# Antibody mutations against a putative Corynebacterium isochorismatase

The antibody covers an acidic surface where the two ends of the target chain meet, along with a neighbouring loop and short helical stretches. The target is a putative isochorismatase from Corynebacterium, possibly just one domain of it.

Target sequence: MEPITEDQLRGCVAETMKMEPAEIEVSEELYDQGMNSLQLVTVLTWLQEKGYDVSFADLAEDTRLTAWIELLDI

Starting antibody Fv: VH: EVQLVQSGAEVKKPGESLKISCKGSGYTFTDYRIGWVRQMPGKGLEWMGIIIPANSVTRYSPSFQGQVTISADKSISTAYLQWSSLKASDTAMYYCARSDLMRPFRALDIWGQGTMVTVSS VL: DIQMTQSPSTLSASVGDRVTITCRASQSIRDKLAWYQQRPGKAPKLLIYKASSLESGVPSRFSGSGSGTEFTLTISSLQPDDFATYYCQHAGVAPPAGTFGQGTKVEIK

Modelled complex:
């Protein structure tokens, strides 16, 4: 199984939030950038489809993209 | 059978370089992280760092950052731990161990047999 | 840095005893705790992951509990093969990940 890339994660988040990838502030919480819980679940579902055994709590604890990159070791 | 097989024991002098190896077999090597753990004689376990062979991401414990180099060659299912200049205080048992890359959890489910490194004048 | 503190450091027990080992994290690690057994002269072996999940092939006399900052490993009826050193580990991915407790040696009484 091949891990996702930072670009793929950024792309998924951007599409989910209806933003351009470059508009995402990677060091600020996505909740503070307008992400709601339904959008978080959408990203979570995508990660699980990719094979990641992550939970809502894992993502919600720290919603910075840099934190998720570290969490997934990508 | 899933296993990690480490290179043999080493007896070295201070200032010498060393590279020890950890070869995985019986599983898909790139599905797992490889971690390195030090155990000094009579002491507990110390987490040194990890490598993700699939993407070459490497993370170190602050205590070991700059002290060792962790690397991997995924084409031969092998991870490495390397010193450029050994010290007597590097005398220890070194274990490699794996953890499932798809989990946000670095529990080490399969361990190598260990490589004893002795550094003395 | 997250510190992992085990207690006791050494424990004397007899075959058949119920043994409880505790591990405290300096900050909440939720359920990101693993337990390992190391017999003398051997590599460590994973017993418990995610605080309470038993690793495949590990006898059911081993169990783990706790979350947040306080965790326990219990051996319900100590067997001869259980005389070993036990380590807890913060196995989460947040830096500095991988910190082990100092170990608990279980010795024959």
């Amino acid at each position: 199984m091949e891990p996702i890339t930072e670009d793929q994660l950024r792309g998924c988040v951007a599409e989910t939030m209806k933003m351009e990838p470059a508009e995402i502030e990677v060091s600020e919480e996505l909740y503070d950038q307008g992400m709601n819980s339904l959008q978080l679940v959408t990203v979570l579902t995508w990660l699980q489809e990719k094979g990641y055994d992550v939970s809502f709590a894992d993502l919600a604890e720290d919603t910075r993209l840099t934190a998720w990159i570290e969490l997934l070791d990508i | 059978e899933v296993q990690l097989v480490q290179s043999g024991a080493e007896v070295k002098k201070p200032g010498e370089s060393l590279k020890i190896s950890c070869k995985g077999s019986g599983y898909t090597f790139t599905d797992y992280r490889i971690g390195w753990v030090r155990q000094m004689p009579g002491k507990g376990l110390e987490w040194m760092g990890i490598i993700i062979p699939a993407n070459s991401v490497t993370r170190y414990s602050p205590s070991f950052q700059g002290q060792v180099t962790i690397s991997a060659d995924k084409s031969i299912s092998t991870a490495y731990l390397q010193w450029s200049s050994l010290k007597a205080s590097d005398t220890a048992m070194y274990y490699c161990a794996r953890s499932d890359l798809m989990r946000p959890f670095r529990a080490l489910d399969i361990w190598g047999q260990g490589t004893m490194v002795t550094v003395s004048s | 840095d997250i510190q992992m503190t085990q207690s006791p450091s050494t424990l004397s027990a007899s075959v058949g005893d119920r043994v409880t080992i505790t591990c405290r994290a300096s900050q909440s690690i939720r359920d990101k705790l693993a337990w390992y057994q190391q017999r003398p002269g051997k590599a460590p072996k994973l017993l418990i992951y995610k605080a309470s999940s038993l690793e495949s092939g590990v006898p059911s006399r081993f169990s783990g509990s706790g979350s947040g900052t306080e965790f326990t490993l219990t051996i319900s009826s100590l067997q001869p093969d259980d005389f070993a050193t036990y380590y807890c580990q913060h196995a989460g991915v947040a830096p500095p990940a991988g910190t082990f407790g100092q170990g608990t040696k279980v010795e024959i009484k």

Numbering runs sequentially along each chain. All structures and outcomes here are computed, not measured. Each variant is compared with the parent sequence, meaning the best design up to that point.

## 1. Heavy-chain Val57 to Met

Predicted affinity falls sharply. Val57, in CDR-H2, only grazes the target's Asp73 and Ile74, and with Met no reliable complex emerges. So light a contact doesn't explain the loss, though the longer side chain may fit poorly.

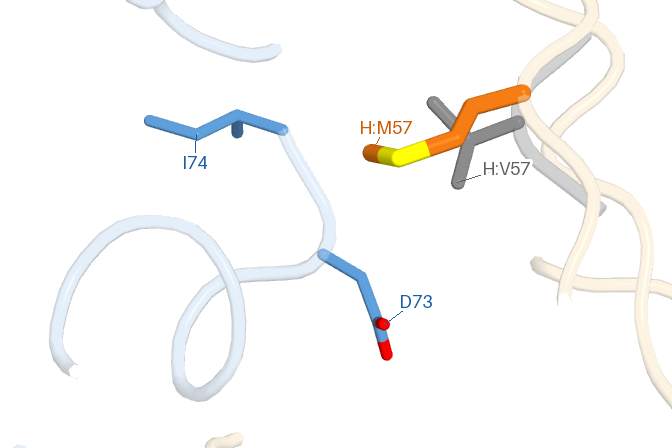
Heavy-chain Val57 (gray) to Met (orange), with the target's Asp73 and Ile74 (blue). Each close-up shows one of several predicted models, with close polar atoms joined by dashes; the discussion ignores those that don't recur across predictions.

## 2. Heavy-chain Leu101 to Ile

Predicted affinity rises. In CDR-H3, Leu rests against the target's Pro3, whereas Ile lightly brushes Met1, Pro3 and Tyr52. Elsewhere, light-chain Arg30 gains contact with the target's Ala57. Branching nearer the backbone may settle the loop differently while keeping it hydrophobic. Ile101 joins the parent sequence.

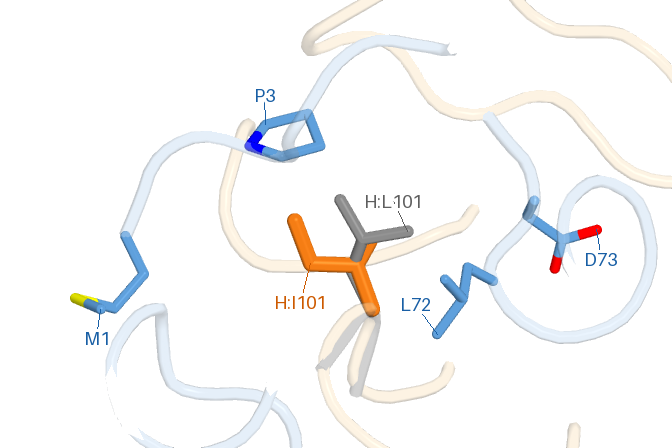
Heavy-chain Leu101 to Ile, near the target's Met1, Pro3, Leu72 and Asp73.

## 3. Heavy-chain Met102 to Leu and light-chain Val93 to Leu

Together these mutations send predicted affinity far down, and the binding mode becomes uncertain. In the parent sequence, Met102 lies against the target's Met1, Gly51 and Tyr52 and hydrogen-bonds to Asp53, backbone to backbone. Val93, in CDR-L3, meets the target's Leu71. Both replacements stay hydrophobic, so shape may be the problem, but neither can be blamed alone.

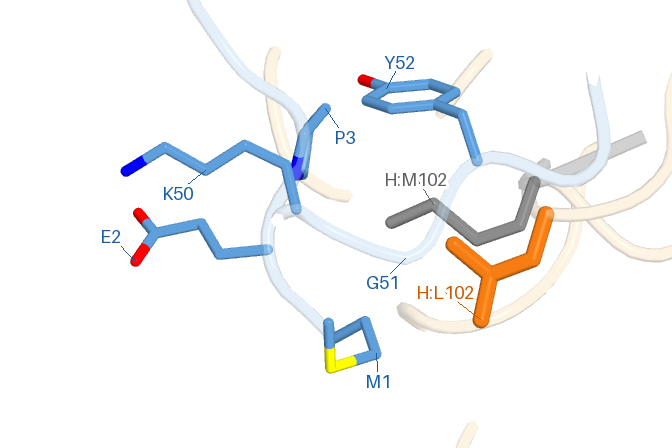
Heavy-chain Met102 to Leu, overlaid on the earlier pose near the target's Met1, Gly51 and Tyr52.

## 4. Heavy-chain Asn55 to Asp

Predicted affinity falls steeply, leaving no dependable pose. Asn55, in CDR-H2, touches the target's Pro3 and hydrogen-bonds to the backbone of Asp73. Asp is similar in size, but it lacks the amide's hydrogen-bond donor and probably brings repulsion near the acidic C-terminus.

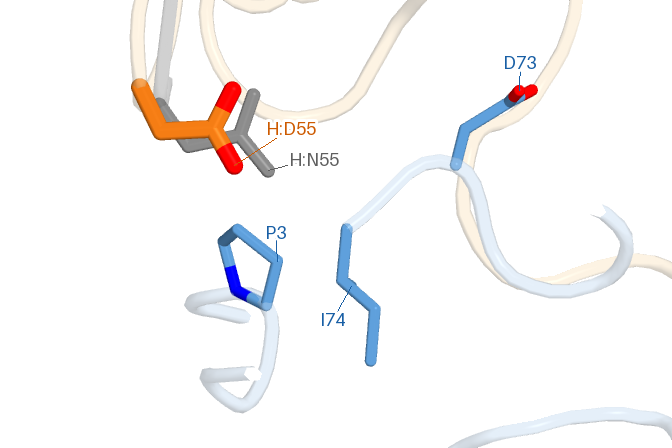
Heavy-chain Asn55 to Asp, overlaid on the earlier pose with the target's Pro3, Asp73 and Ile74.

## 5. Light-chain Arg30 to Tyr

The result is a large fall in predicted affinity. Arg30, in CDR-L1, leans on the target's Ala57 and forms salt bridges with Asp58 and Glu61. The Tyr variant cannot be placed reliably, plausibly because a neutral ring cannot replace that charge pairing.

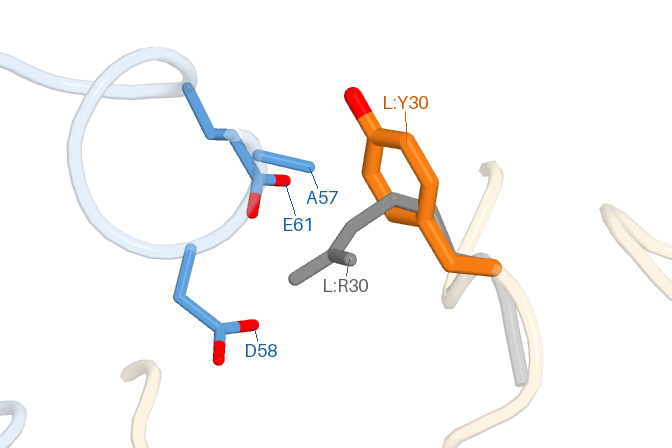
Light-chain Arg30 to Tyr, overlaid on the earlier pose with the target's Ala57, Asp58 and Glu61.

## 6. Heavy-chain Met102 to Arg and light-chain Ala94 to Arg

With this pair, predicted affinity rises. Arg102 keeps the contact with the target's Met1 and the backbone bond to Asp53, but gives up Gly51 and Tyr52. In CDR-L3, Ala94 has no consistent partner, while Arg just reaches the target's Glu61. Heavy-chain Ile101 also settles against Met1.

Extra positive charge may suit this acidic surface, although the credit cannot be divided between the mutations. Both enter the parent sequence.

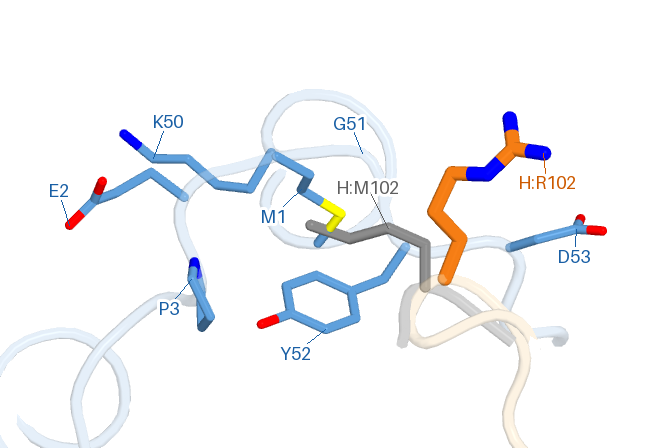
Heavy-chain Met102 to Arg, beside the target's Met1 to Pro3 and Lys50 to Asp53.

## 7. Heavy-chain Val57 to Asp

Predicted affinity falls a long way, and no trustworthy complex forms. By now Val57 sits directly against the target's Asp73 and Ile74. Asp would put like charges together and remove a nonpolar surface. Since Met also fares badly, the position seems to need compactness as well as hydrophobicity.

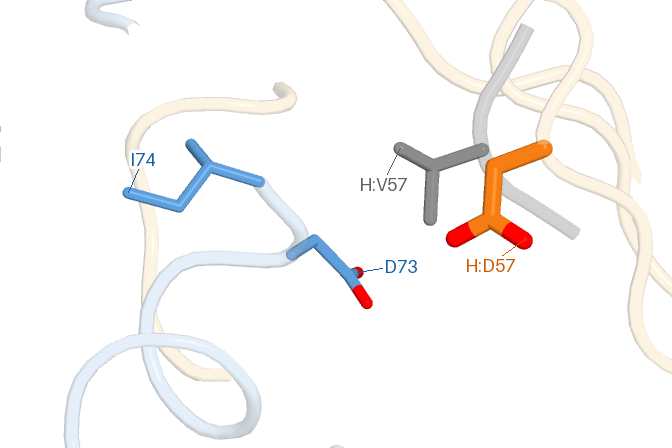
Heavy-chain Val57 to Asp, next to the target's Asp73 and Ile74.

## 8. Heavy-chain Arg103 to Asn

Predicted affinity holds about level, so the parent sequence stays. Either residue at this CDR-H3 position only skims the target's Asp53, suggesting that the charge contributes little.

Other contacts reshuffle. Heavy-chain Arg59 and Arg102 gain the target's Glu70 and Gly51 respectively, and light-chain Lys50 forms a salt bridge with Asp53. Heavy-chain Arg33 loses its packing against Asp73, as does Asn55 against Pro3.

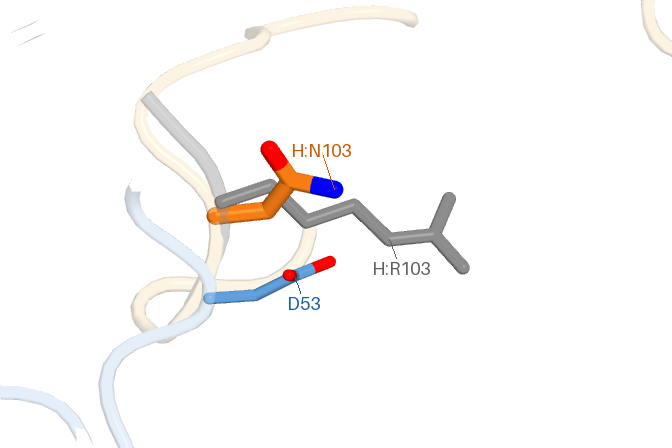
Heavy-chain Arg103 to Asn, with the target's Asp53.

## 9. Heavy-chain Arg106 to Tyr

Here predicted affinity falls. Arg106, in CDR-H3, forms a salt bridge with the target's Asp73. Tyr lies against the same residue and hydrogen-bonds to it, while heavy-chain Arg33 loses its packing there. A neutral hydrogen bond appears to be an incomplete substitute for the ion pair.

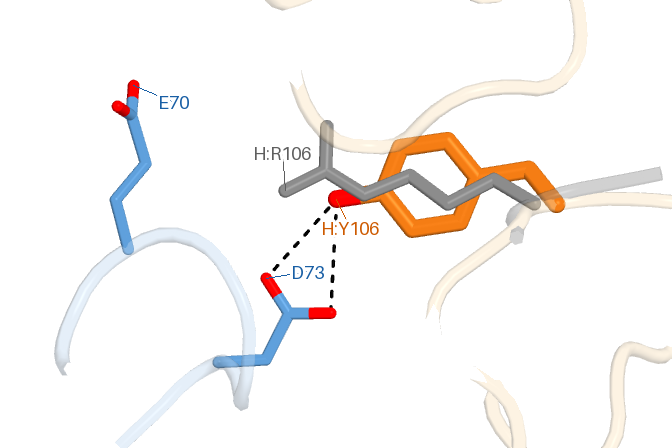
Heavy-chain Arg106 to Tyr, with the target's Glu70 and Asp73.

## 10. Heavy-chain Arg102 to Gly and Arg103 to Ile

This combination brings a steep fall in predicted affinity and an unresolved pose. In the parent sequence, Arg102 touches the target's Met1 and bonds to the Asp53 backbone, while Arg103 is peripheral. Gly could loosen the loop, and Ile could distort it. Asn is tolerated at 103, which casts some suspicion on Gly102 but does not clear Ile.

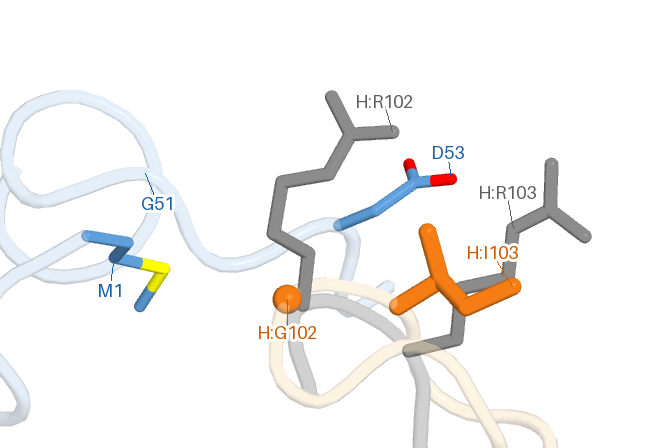
Heavy-chain Arg102 to Gly and Arg103 to Ile, overlaid on the earlier pose with the target's Met1, Gly51 and Asp53.

## 11. Light-chain Arg94 to Gln

Predicted affinity is essentially unchanged, and Arg is retained. Gln trades a faint contact with the target's Glu61 for a hydrogen bond to the backbone of Ala67. A positive charge therefore looks optional here, at least when another long polar side chain takes its place.

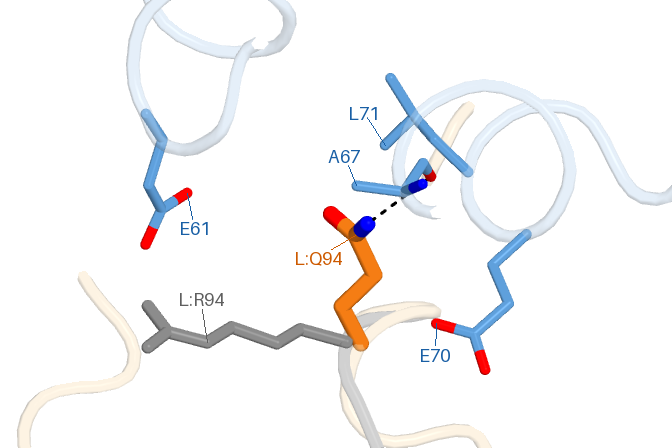
Light-chain Arg94 to Gln, among the target's Glu61, Ala67, Glu70 and Leu71.

## 12. Heavy-chain Pro104 to Val

Predicted affinity rises with this mutation. Pro and Val at this CDR-H3 position meet the same target residues: Val54, Asp58 and Leu71. The visible gain is nearby, where heavy-chain Ile101 now rests against the target's Pro3. Removing the proline ring may let the loop seat better while keeping a small hydrophobic group in place. Val104 is carried forward.

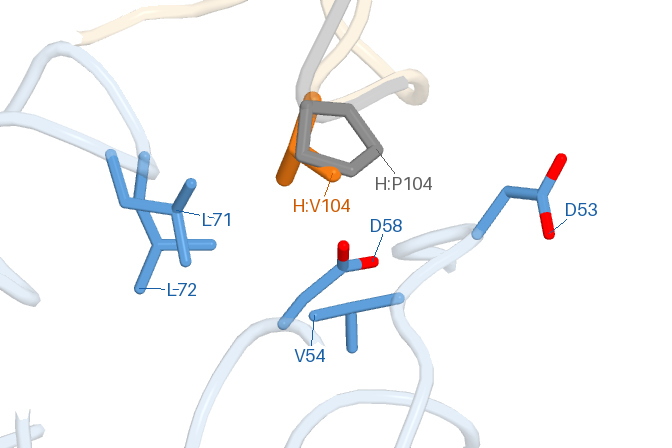
Heavy-chain Pro104 to Val, with the target's Asp53, Val54, Asp58, Leu71 and Leu72.

## 13. Heavy-chain Ala54 to Pro

Little happens to predicted affinity, and the parent sequence keeps Ala. Both side chains at this CDR-H2 position touch the target's Pro3, though heavy-chain Ile101 loses its own Pro3 contact in the variant. Either small nonpolar residue seems adequate.

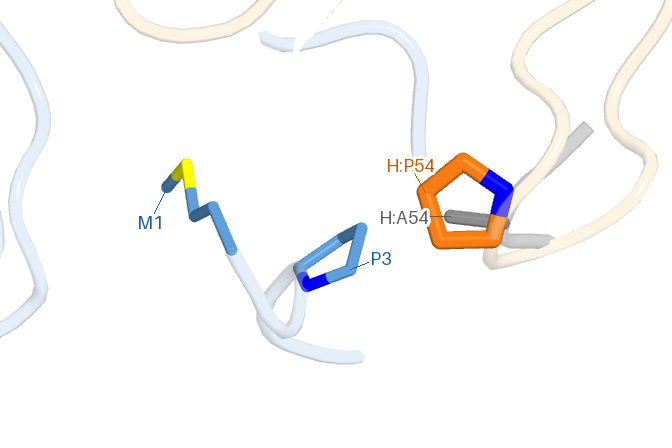
Heavy-chain Ala54 to Pro, near the target's Met1 and Pro3.

## 14. Heavy-chain Ile52 to Arg

Predicted affinity falls sharply. Ile52, in CDR-H2, lies against the target's Asp73. Arg keeps that contact, reaches Pro3 and hydrogen-bonds to the Asp73 backbone. Heavy-chain Arg102 and Arg106 gain bonds to the backbones of the target's Glu2 and Leu71 respectively, and light-chain Lys50 pairs with Asp53.

However, heavy-chain Asn55 loses its bond to Asp73, Val57 loses Ile74, and Ile101 loses Met1. The bulky Arg probably disturbs the fit around the target's termini, in a spot already supplied with positive charge.

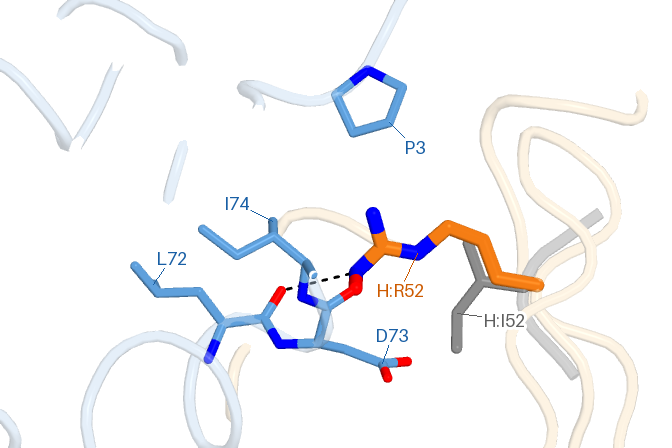
Heavy-chain Ile52 to Arg, with the target's Pro3, Leu72, Asp73 and Ile74.

## 15. Heavy-chain Ile101 to Asn

The fall in predicted affinity is large. Ile nestles against the target's Met1 and Pro3, whereas Asn only brushes Tyr52 and Leu72. A new salt bridge between light-chain Lys50 and the target's Asp53 does not compensate. Taken with the Leu result, this suggests that both hydrophobicity and shape matter here.

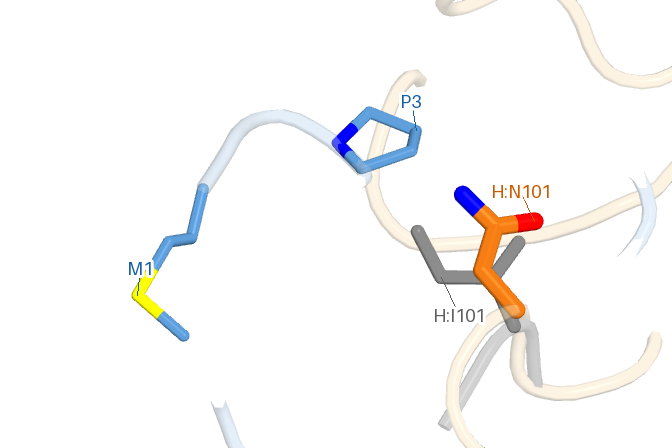
Heavy-chain Ile101 to Asn, with the target's Met1 and Pro3.

## What the predictions favor

The best design is variant 12, with a confidently modelled interface and predicted affinity far above the start. It carries heavy-chain Leu101 to Ile, Met102 to Arg and Pro104 to Val, plus light-chain Ala94 to Arg.

Final sequence: VH: EVQLVQSGAEVKKPGESLKISCKGSGYTFTDYRIGWVRQMPGKGLEWMGIIIPANSVTRYSPSFQGQVTISADKSISTAYLQWSSLKASDTAMYYCARSDIRRVFRALDIWGQGTMVTVSS VL: DIQMTQSPSTLSASVGDRVTITCRASQSIRDKLAWYQQRPGKAPKLLIYKASSLESGVPSRFSGSGSGTEFTLTISSLQPDDFATYYCQHAGVRPPAGTFGQGTKVEIK

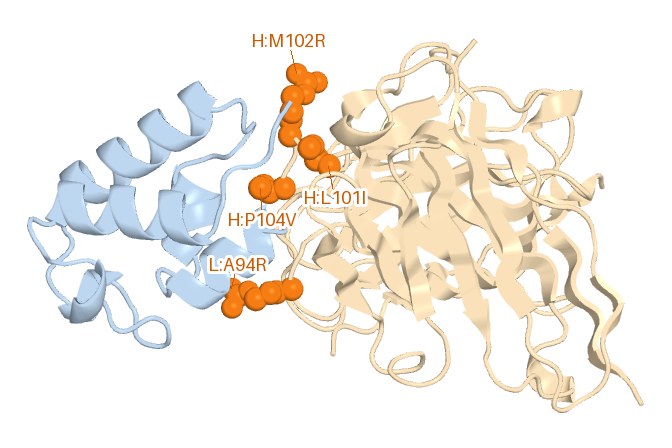
The final complex, with the target pale blue, the antibody pale orange and the mutated side chains as orange spheres.

The predictions favor positive charge that pairs directly with the target's acids. Heavy-chain Arg33, Arg59 and Arg106 surround Asp73, light-chain Arg30 bridges Asp58 and Glu61, and light-chain Lys32 also engages Asp58. Light-chain Arg94 pairs with Asp62 in the final model, but it also sits near the target's like-charged Arg64, and Gln does about as well when tried.

Compact hydrophobic residues suit the close contacts: heavy-chain Ile101 against the target's Met1 and Pro3, Val104 against Val54 and Leu71, and Ile52 and Val57 at the C-terminus. Hydrogen bonds from heavy-chain Asp31, Asn55 and Arg102 hold the target's backbone at Met1, Asp73 and Asp53 respectively.

The models argue against acidic residues near the target's Asp73, longer side chains at heavy-chain 52 or 57, a small polar residue at heavy-chain 101, and Tyr in place of light-chain Arg30 or heavy-chain Arg106.